# Mutating an antibody Fv against a Ruminobacter dehydratase

The target was 3-hydroxymyristoyl/3-hydroxydecanoyl-(acyl carrier protein) dehydratase from Ruminobacter.

Target sequence: MNLPDFGKSEVSENSLRIQARFPEKLDWFNGHFEYRKIFPGVGQLYVISRLAEKFFGINLNTDGVSFDTVKYNHMIFPETEAVISISVGNGSLSFVIADASDESMIYSQGKISFGK

Starting Fv, with heavy (H:) and light (L:) chains each numbered sequentially: VH: EVQLLESGGGLVQPGGSLRLSCAASGFNIEDYDMSWVRQAPGKGLEWVSSISSDIGMNYYADSVKGRFTISRDNSKNTLYLQMNSLRAEDTAVYYCARILDAFTTSPDDQNVWGQGTTVTVSS VL: QAVLTQPASLSASPGASASLTCTLRSGLNAGGYTIYWYQQKPGSPPQYLLRYSSDSNKQQGSGVPSRFSGSKDASANAGILLISGLQSEDEADYYCMIWHSTAWVFGGGTKLTVL

In silico complex, binder last:
């Protein structure tokens, strides 16, 4: 299992807001001994890439894609409930992963350029 | 070896219902996004509906929302399209399709379409 | 404005090349999309030809000759299907398709005539 459990979504031609729960069973949480499990940054970018494909048809797994300003502000632990927001512009995509109960708590955010 | 076979088409009056089936062989439909695409006589291709393998979403064209329901039975390896409240403009050949996204890079995984089943909505 | 625009018809001579365009509407960036191409002959289902995102992310359909290739023209905001070495059996309708806004969207199709 490589994707969170997705819930309610609000979708337009150029925006997505979707609820996501990160269950402990996700493969991304495996591989740490004696430490608390975390959902790694590379896994977060994978989730964003899959959502971009599924909701906009934007392929971020291709040439001409750059991850310009990605910040990982807080760790995502098992069973975290988040809201993922994506906005699509001409040649770019912005994302925010925030806590579902306190959206001022931002786990990660960034901008991805494509189409180069 | 990968094949899709549609059935369940026919003649139906406006307001009627039909259920289309698509039997898959050579792969497990639970692992792939699956779609229905239709073509009215003398017209181009029109997407109808898709069911995702990985995000739990069903998608519908605006023209069919609230009337058509996509589903699958993984134990029978079969995709379905339940069509209710049929209209004359639903008259078309209906194709079942496996359409792979850009994350599928294996040359052995291919987009596959069936031969189609004809639905005629006429009084 | 339609999401995808294709010219209604195109003619080319046997042995020549045909360049079929699939233009995305203003506000969309072709560079971000995977563009799928299908061929359809009268009375037959559509046949998958290829998809193209970039030179590193593309796929030729099974049994599709290498004279069919995909590319993009960024300045035209378009996907391109190139058919080189045209043969009489290439006379067909050609459709492009993208996933956009939770829907597969087809272009209107181009009828290619080989004369």

None of these binders was made or assayed; all structures and outcomes were computed.

## Round 1: H:aspartate 54 to asparagine, L:serine 56 to histidine

In CDR-H2, H:Asp54 touched target Leu3 and formed salt bridges with Arg50 and Lys54. In CDR-L2, L:Ser56 hydrogen-bonded to target Asp63. Once both were mutated, the predicted grip was far looser than that of the starting design, which remained the running best. No reliable pose emerged. Losing the carboxylate was a plausible cause, although the histidine may have contributed.

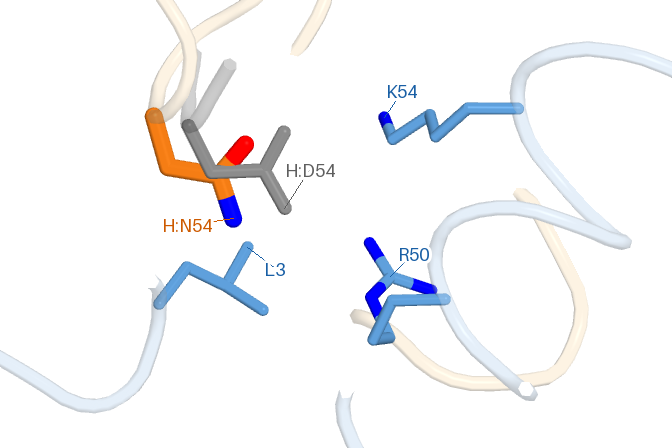
H:aspartate 54 (gray) to asparagine (orange), overlaid on the earlier pose, with target Leu3, Arg50 and Lys54 (blue). Throughout, dashed lines are the polar contacts of just the one model drawn; only those that persist from model to model count as bonds in the text.

## Round 2: L:threonine 102 to alanine

L:Thr102, in CDR-L3, rested against target Phe55. With alanine, predicted binding fell sharply, and threonine was kept. The variant could not be placed with confidence; the lost methyl and hydroxyl groups may have supported this version of the loop.

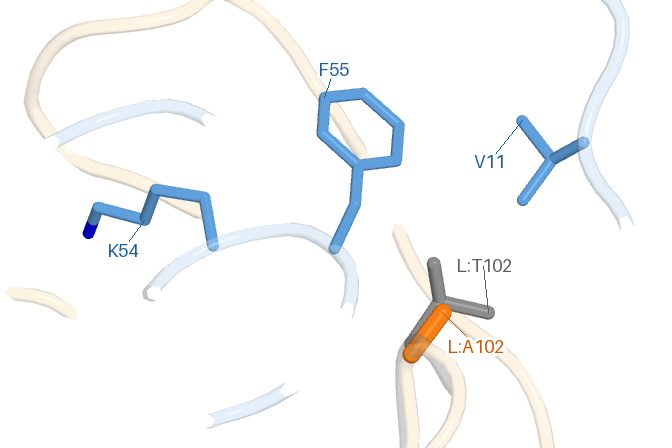
L:threonine 102 to alanine, with target Val11, Lys54 and Phe55.

## Round 3: H:proline 107 to glutamate

H:Pro107, in CDR-H3, had no steady target contact. Modelling glutamate there suggested better binding, and the mutation was carried forward. Glutamate found no lasting partner either, so contacts did not explain the gain.

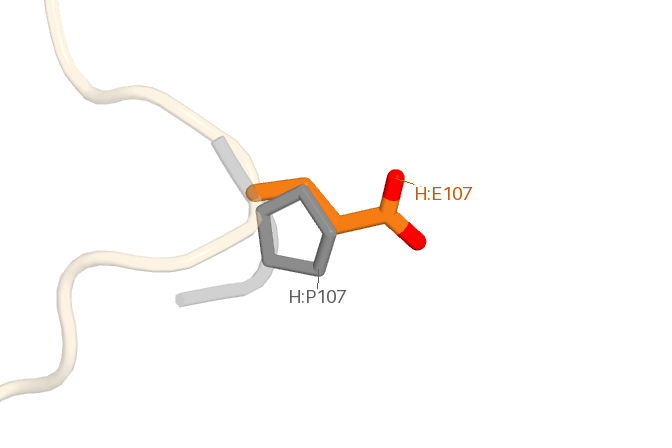
H:proline 107 to glutamate, with no target residue near enough to draw.

## Round 4: H:methionine 57 to isoleucine, L:glycine 32 to glutamine

H:Met57, in CDR-H2, touched target Phe55, and L:Gly32, in CDR-L1, shared a backbone hydrogen bond with target Asn59. Compared with the running best, the pair was predicted to reduce affinity greatly and was dropped. The pose was uncertain. Glutamine may have crowded the backbone contact, or branched isoleucine may have fitted poorly.

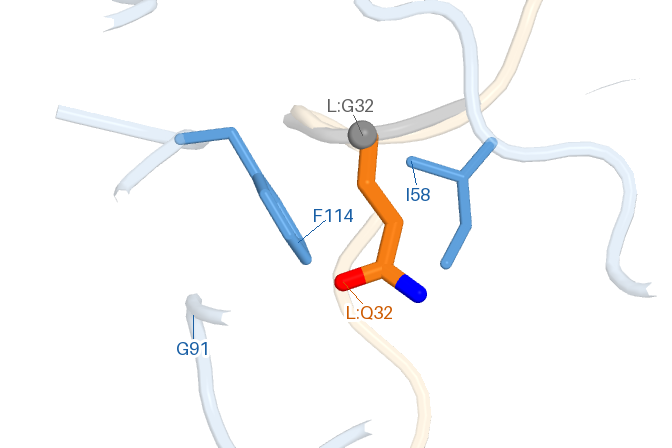
L:glycine 32 to glutamine, with target Ile58, Gly91 and Phe114.

## Round 5: H:aspartate 54 to glutamate, L:leucine 28 to phenylalanine, L:tyrosine 33 to phenylalanine

H:Asp54 bridged target Arg50 and Lys54. In CDR-L1, L:Leu28 grazed target Glu13, and L:Tyr33 lay against Gly57 and Ile58. Considered together, the mutations worsened predicted binding and were discarded.

Glutamate kept both salt bridges and L:Phe28 remained peripheral, but L:Phe33 lost target Ile58. L:Ser101 gained a backbone bond to target Phe55, while L:Ser56 lost one to Asp63. The lost contacts may have outweighed the gain.

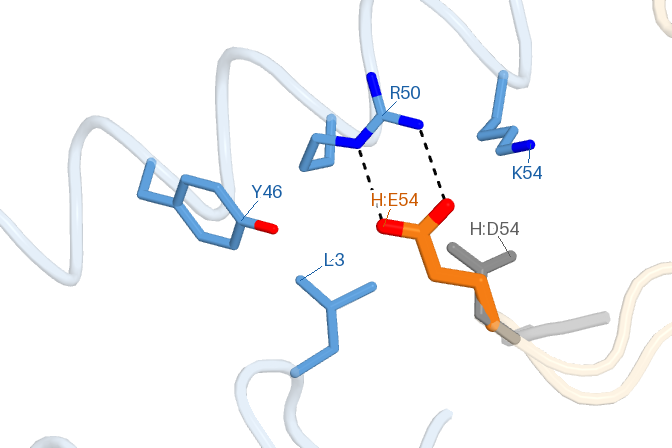
H:aspartate 54 to glutamate, with target Leu3, Tyr46, Arg50 and Lys54.

## Round 6: H:aspartate 101 to tyrosine, L:asparagine 29 to aspartate

H:Asp101, in CDR-H3, paired with target Arg50 and Lys54 beside the like-charged Glu53. L:Asn29, in CDR-L1, brushed target Asn90, Gly91, Phe114 and Gly115. Once mutated, the binder was expected to hold far more loosely and was set aside. It had no dependable pose. Removing an acid from beside two basic residues was a likely cost, though it was not tested alone.

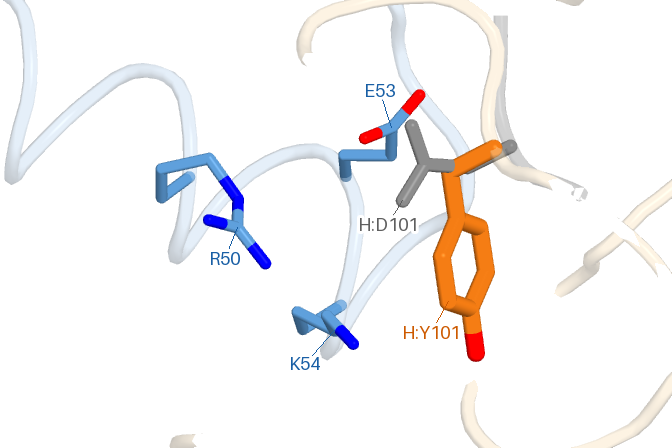
H:aspartate 101 to tyrosine, with target Arg50, Glu53 and Lys54.

## Round 7: H:phenylalanine 103 to leucine, H:threonine 104 to arginine, L:glycine 31 to tyrosine

In CDR-H3, H:Phe103 nestled against target Tyr46, Ser49, Arg50 and Asn61, its backbone bonding to Asn61, while H:Thr104 had no regular partner. L:Gly31, in CDR-L1, skimmed target Gly115. Computed binding dropped steeply with the three mutations, and none was kept. No pose was trustworthy, leaving the lost ring, added charge and added bulk all possible causes.

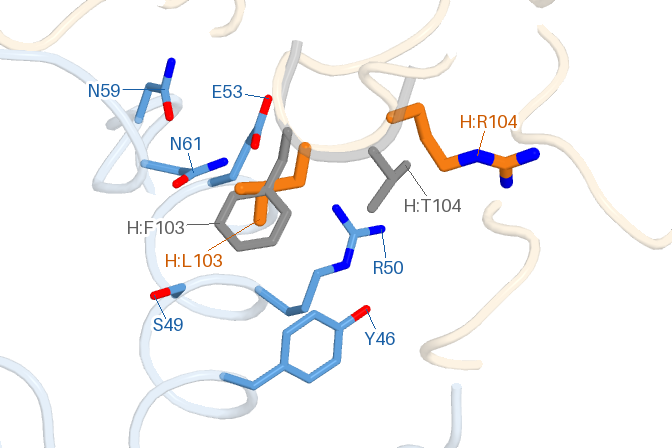
H:phenylalanine 103 to leucine and H:threonine 104 to arginine, with target Tyr46, Ser49, Arg50 and Asn61.

## Round 8: L:threonine 102 to alanine

This mutation recurred with H:Glu107 present and L:Thr102 still touching target Phe55. Modelling suggested poorer binding, so threonine stayed. Alanine exchanged that packing for a backbone hydrogen bond with Phe55. H:Asp101 lost its bridge to target Lys54 and H:Phe103 its bond to Asn61, suggesting a shift across the interface.

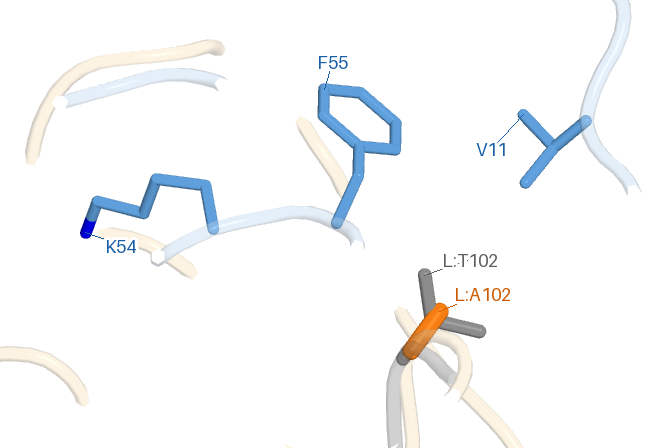
L:threonine 102 to alanine, with target Val11, Lys54 and Phe55.

## Round 9: H:serine 52 to aspartate

H:Ser52, in CDR-H2, made no persistent target contact. Aspartate was predicted to roughly preserve the affinity of the running best and was not adopted. It formed a salt bridge with target Lys54, but H:Asp33 and H:Asp101 lost theirs. The acids apparently competed for one lysine.

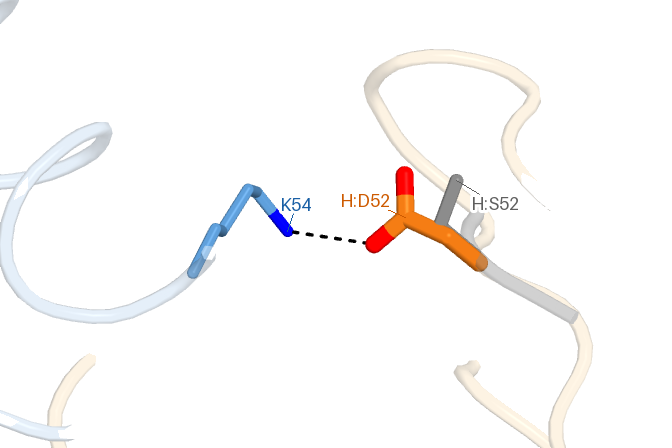
H:serine 52 to aspartate, with target Lys54.

## Round 10: H:phenylalanine 103 to valine, L:tyrosine 33 to phenylalanine

H:Phe103 covered the target helix at Tyr46, Ser49 and Arg50, and L:Tyr33 met the loop at Gly57 and Ile58. Taken together, the mutations greatly worsened predicted binding and were rejected. No convincing pose resulted. Valine may have been too small to replace the ring, although the missing tyrosine hydroxyl could also have mattered.

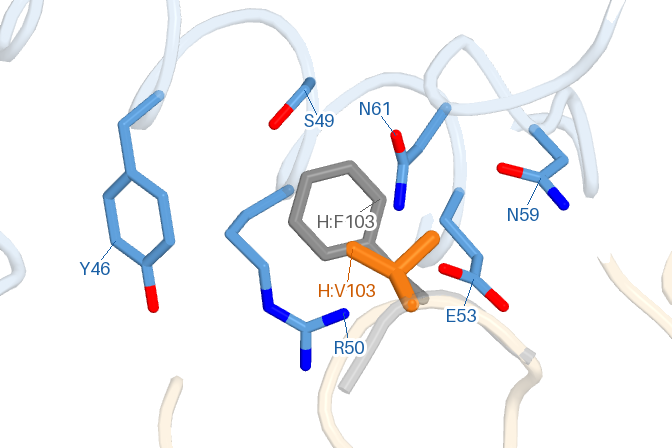
H:phenylalanine 103 to valine, with target Tyr46, Ser49, Arg50 and Asn61.

## Round 11: L:tyrosine 33 to arginine, L:tryptophan 99 to arginine, L:threonine 102 to alanine

L:Tyr33 touched target Gly57 and Ile58, and L:Thr102 touched Phe55. L:Trp99, in CDR-L3, lay against target Lys54 and Gly57 and bonded to the backbone of Glu53 and Lys54. Once all three were mutated, the predicted grip tightened, and this design became the running best.

L:Arg33 kept the packing and added a bond to the backbone of target Phe56. L:Arg99 bonded to the backbone of target Lys54 despite their like charges. L:Ala102 and L:Thr34 gained backbone bonds with target Phe55 and Gly57, respectively, while L:Ser54 lost Asp63 and H:Phe103 lost its bond to Asn61. Arginine donates hydrogen bonds readily and plausibly suited the carbonyls exposed where the target helix ended.

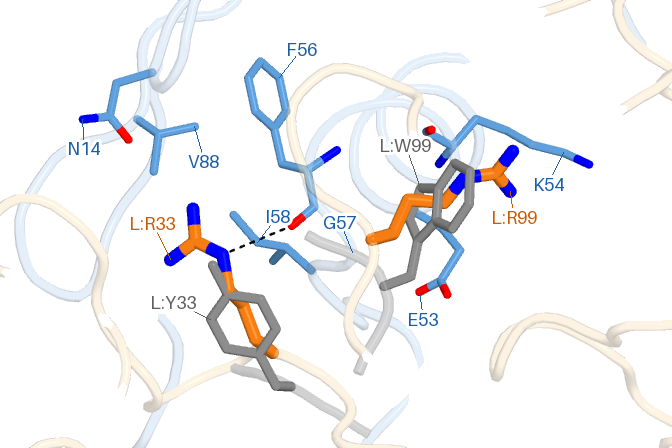
L:tryptophan 99 and L:tyrosine 33 to arginine, with target Glu53, Lys54, Phe56, Gly57 and Ile58.

## Round 12: L:glycine 31 to serine, L:serine 56 to asparagine, L:alanine 102 to asparagine

L:Gly31 grazed target Phe114 and Gly115, L:Ser56 bonded to Thr62 and Asp63, and L:Ala102 held Phe55. With these mutations, computed binding stayed about level, and the running best stood. L:Asn56 lost target Asp63, L:Asn102 only packed against Phe55, and L:Gly32 lost its bond to Asn59. New bonds, including those from L:Arg33 to target Glu13 and Asn14, may have compensated.

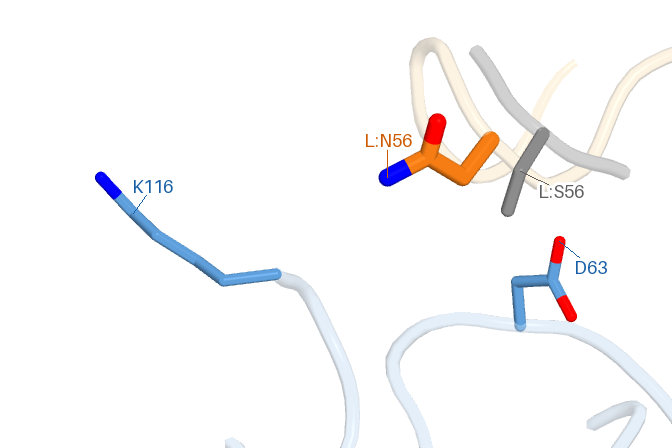
L:serine 56 to asparagine, with the earlier binder overlaid on the new pose beside target Asp63 and Lys116.

## Round 13: L:arginine 33 to tyrosine

L:Arg33 bonded to the backbone of target Phe56 and touched Gly57 and Ile58. Modelling the reversion suggested poorer binding, so arginine remained. Tyrosine kept the packing but lacked the bond, and neighbouring L:Thr34 lost its bond with target Gly57. Arginine thus appeared to help anchor CDR-L1.

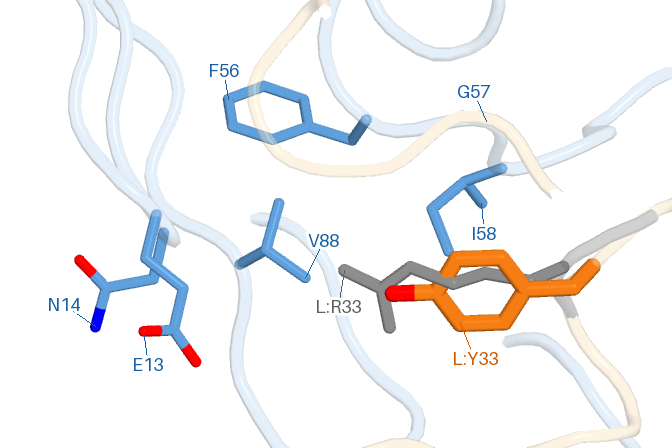
L:arginine 33 to tyrosine, with target Phe56, Gly57 and Ile58.

## Round 14: L:arginine 99 to tryptophan

L:Arg99 touched target Lys54 and Gly57 and bonded to the lysine's backbone. Compared with the running best, tryptophan was predicted to reduce affinity greatly, and arginine was retained. Tryptophan regained its original contacts, which left the large penalty unexplained locally. Packing lost elsewhere may have contributed: H:Met57 with target Ile18, L:Leu28 with Glu13, and L:Arg33 with Gly57.

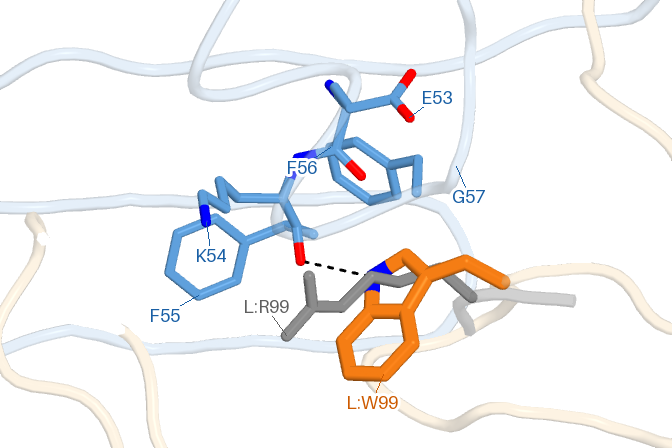
L:arginine 99 to tryptophan, with target Glu53 through Gly57.

## Round 15: H:aspartate 108 to glutamate, L:serine 101 to valine

H:Asp108, in CDR-H3, had no steady target partner. L:Ser101, in CDR-L3, bonded to the backbones of target Ser12 and Phe55. Considered together, the mutations improved predicted binding and were kept. Valine gave up the Ser12 bond, retained the Phe55 bond and packed against target Val11, Ser12 and Glu13. That packing was a plausible source of the gain, although H:Glu108, still without a partner, could have acted indirectly.

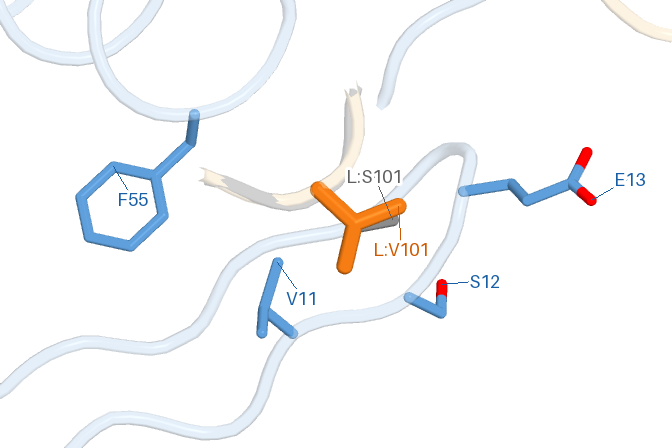
L:serine 101 to valine, with target Val11, Ser12, Glu13 and Phe55.

## The resulting design

The overall best carried H:Glu107, H:Glu108, L:Arg33, L:Arg99, L:Val101 and L:Ala102, and was predicted to bind far better than the starting Fv.

Final sequence: VH: EVQLLESGGGLVQPGGSLRLSCAASGFNIEDYDMSWVRQAPGKGLEWVSSISSDIGMNYYADSVKGRFTISRDNSKNTLYLQMNSLRAEDTAVYYCARILDAFTTSEEDQNVWGQGTTVTVSS VL: QAVLTQPASLSASPGASASLTCTLRSGLNAGGRTIYWYQQKPGSPPQYLLRYSSDSNKQQGSGVPSRFSGSKDASANAGILLISGLQSEDEADYYCMIRHVAAWVFGGGTKLTVL

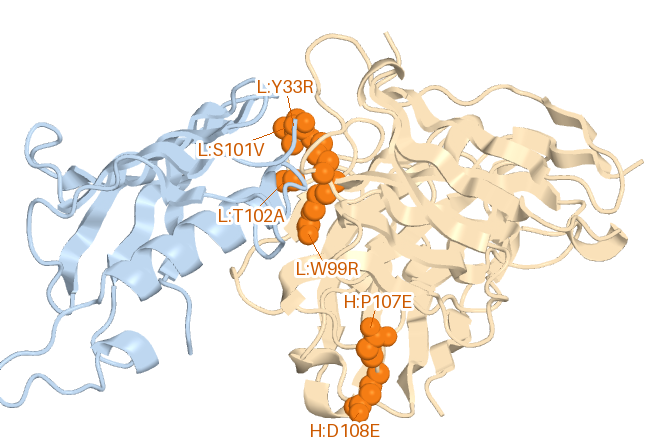
The final complex, with the target pale blue, the binder pale orange and the mutated side chains as orange spheres.

## What the target wanted from a binder

The predictions favored acids facing target Arg50 and Lys54, supplied by H:Asp33, H:Asp54 and H:Asp101, and an aromatic H:Phe103 against the same helix. At its end they favored L:Arg33 and L:Arg99 bonding to the target backbone, each supported by a single reversion. Compact L:Val101 and L:Ala102 made backbone bonds with target Phe55, though alanine was unfavorable when introduced alone. Small polar CDR-L2 residues met target Asn59, Thr62 and Asp63, and H:Glu107 helped without steady contact.

The predictions disfavored designs that neutralized H:Asp54 or H:Asp101, shrank H:Phe103, enlarged L:Gly32 or put phenylalanine at L:33, although each change came with other mutations. Adding another acid around target Lys54 brought no predicted benefit.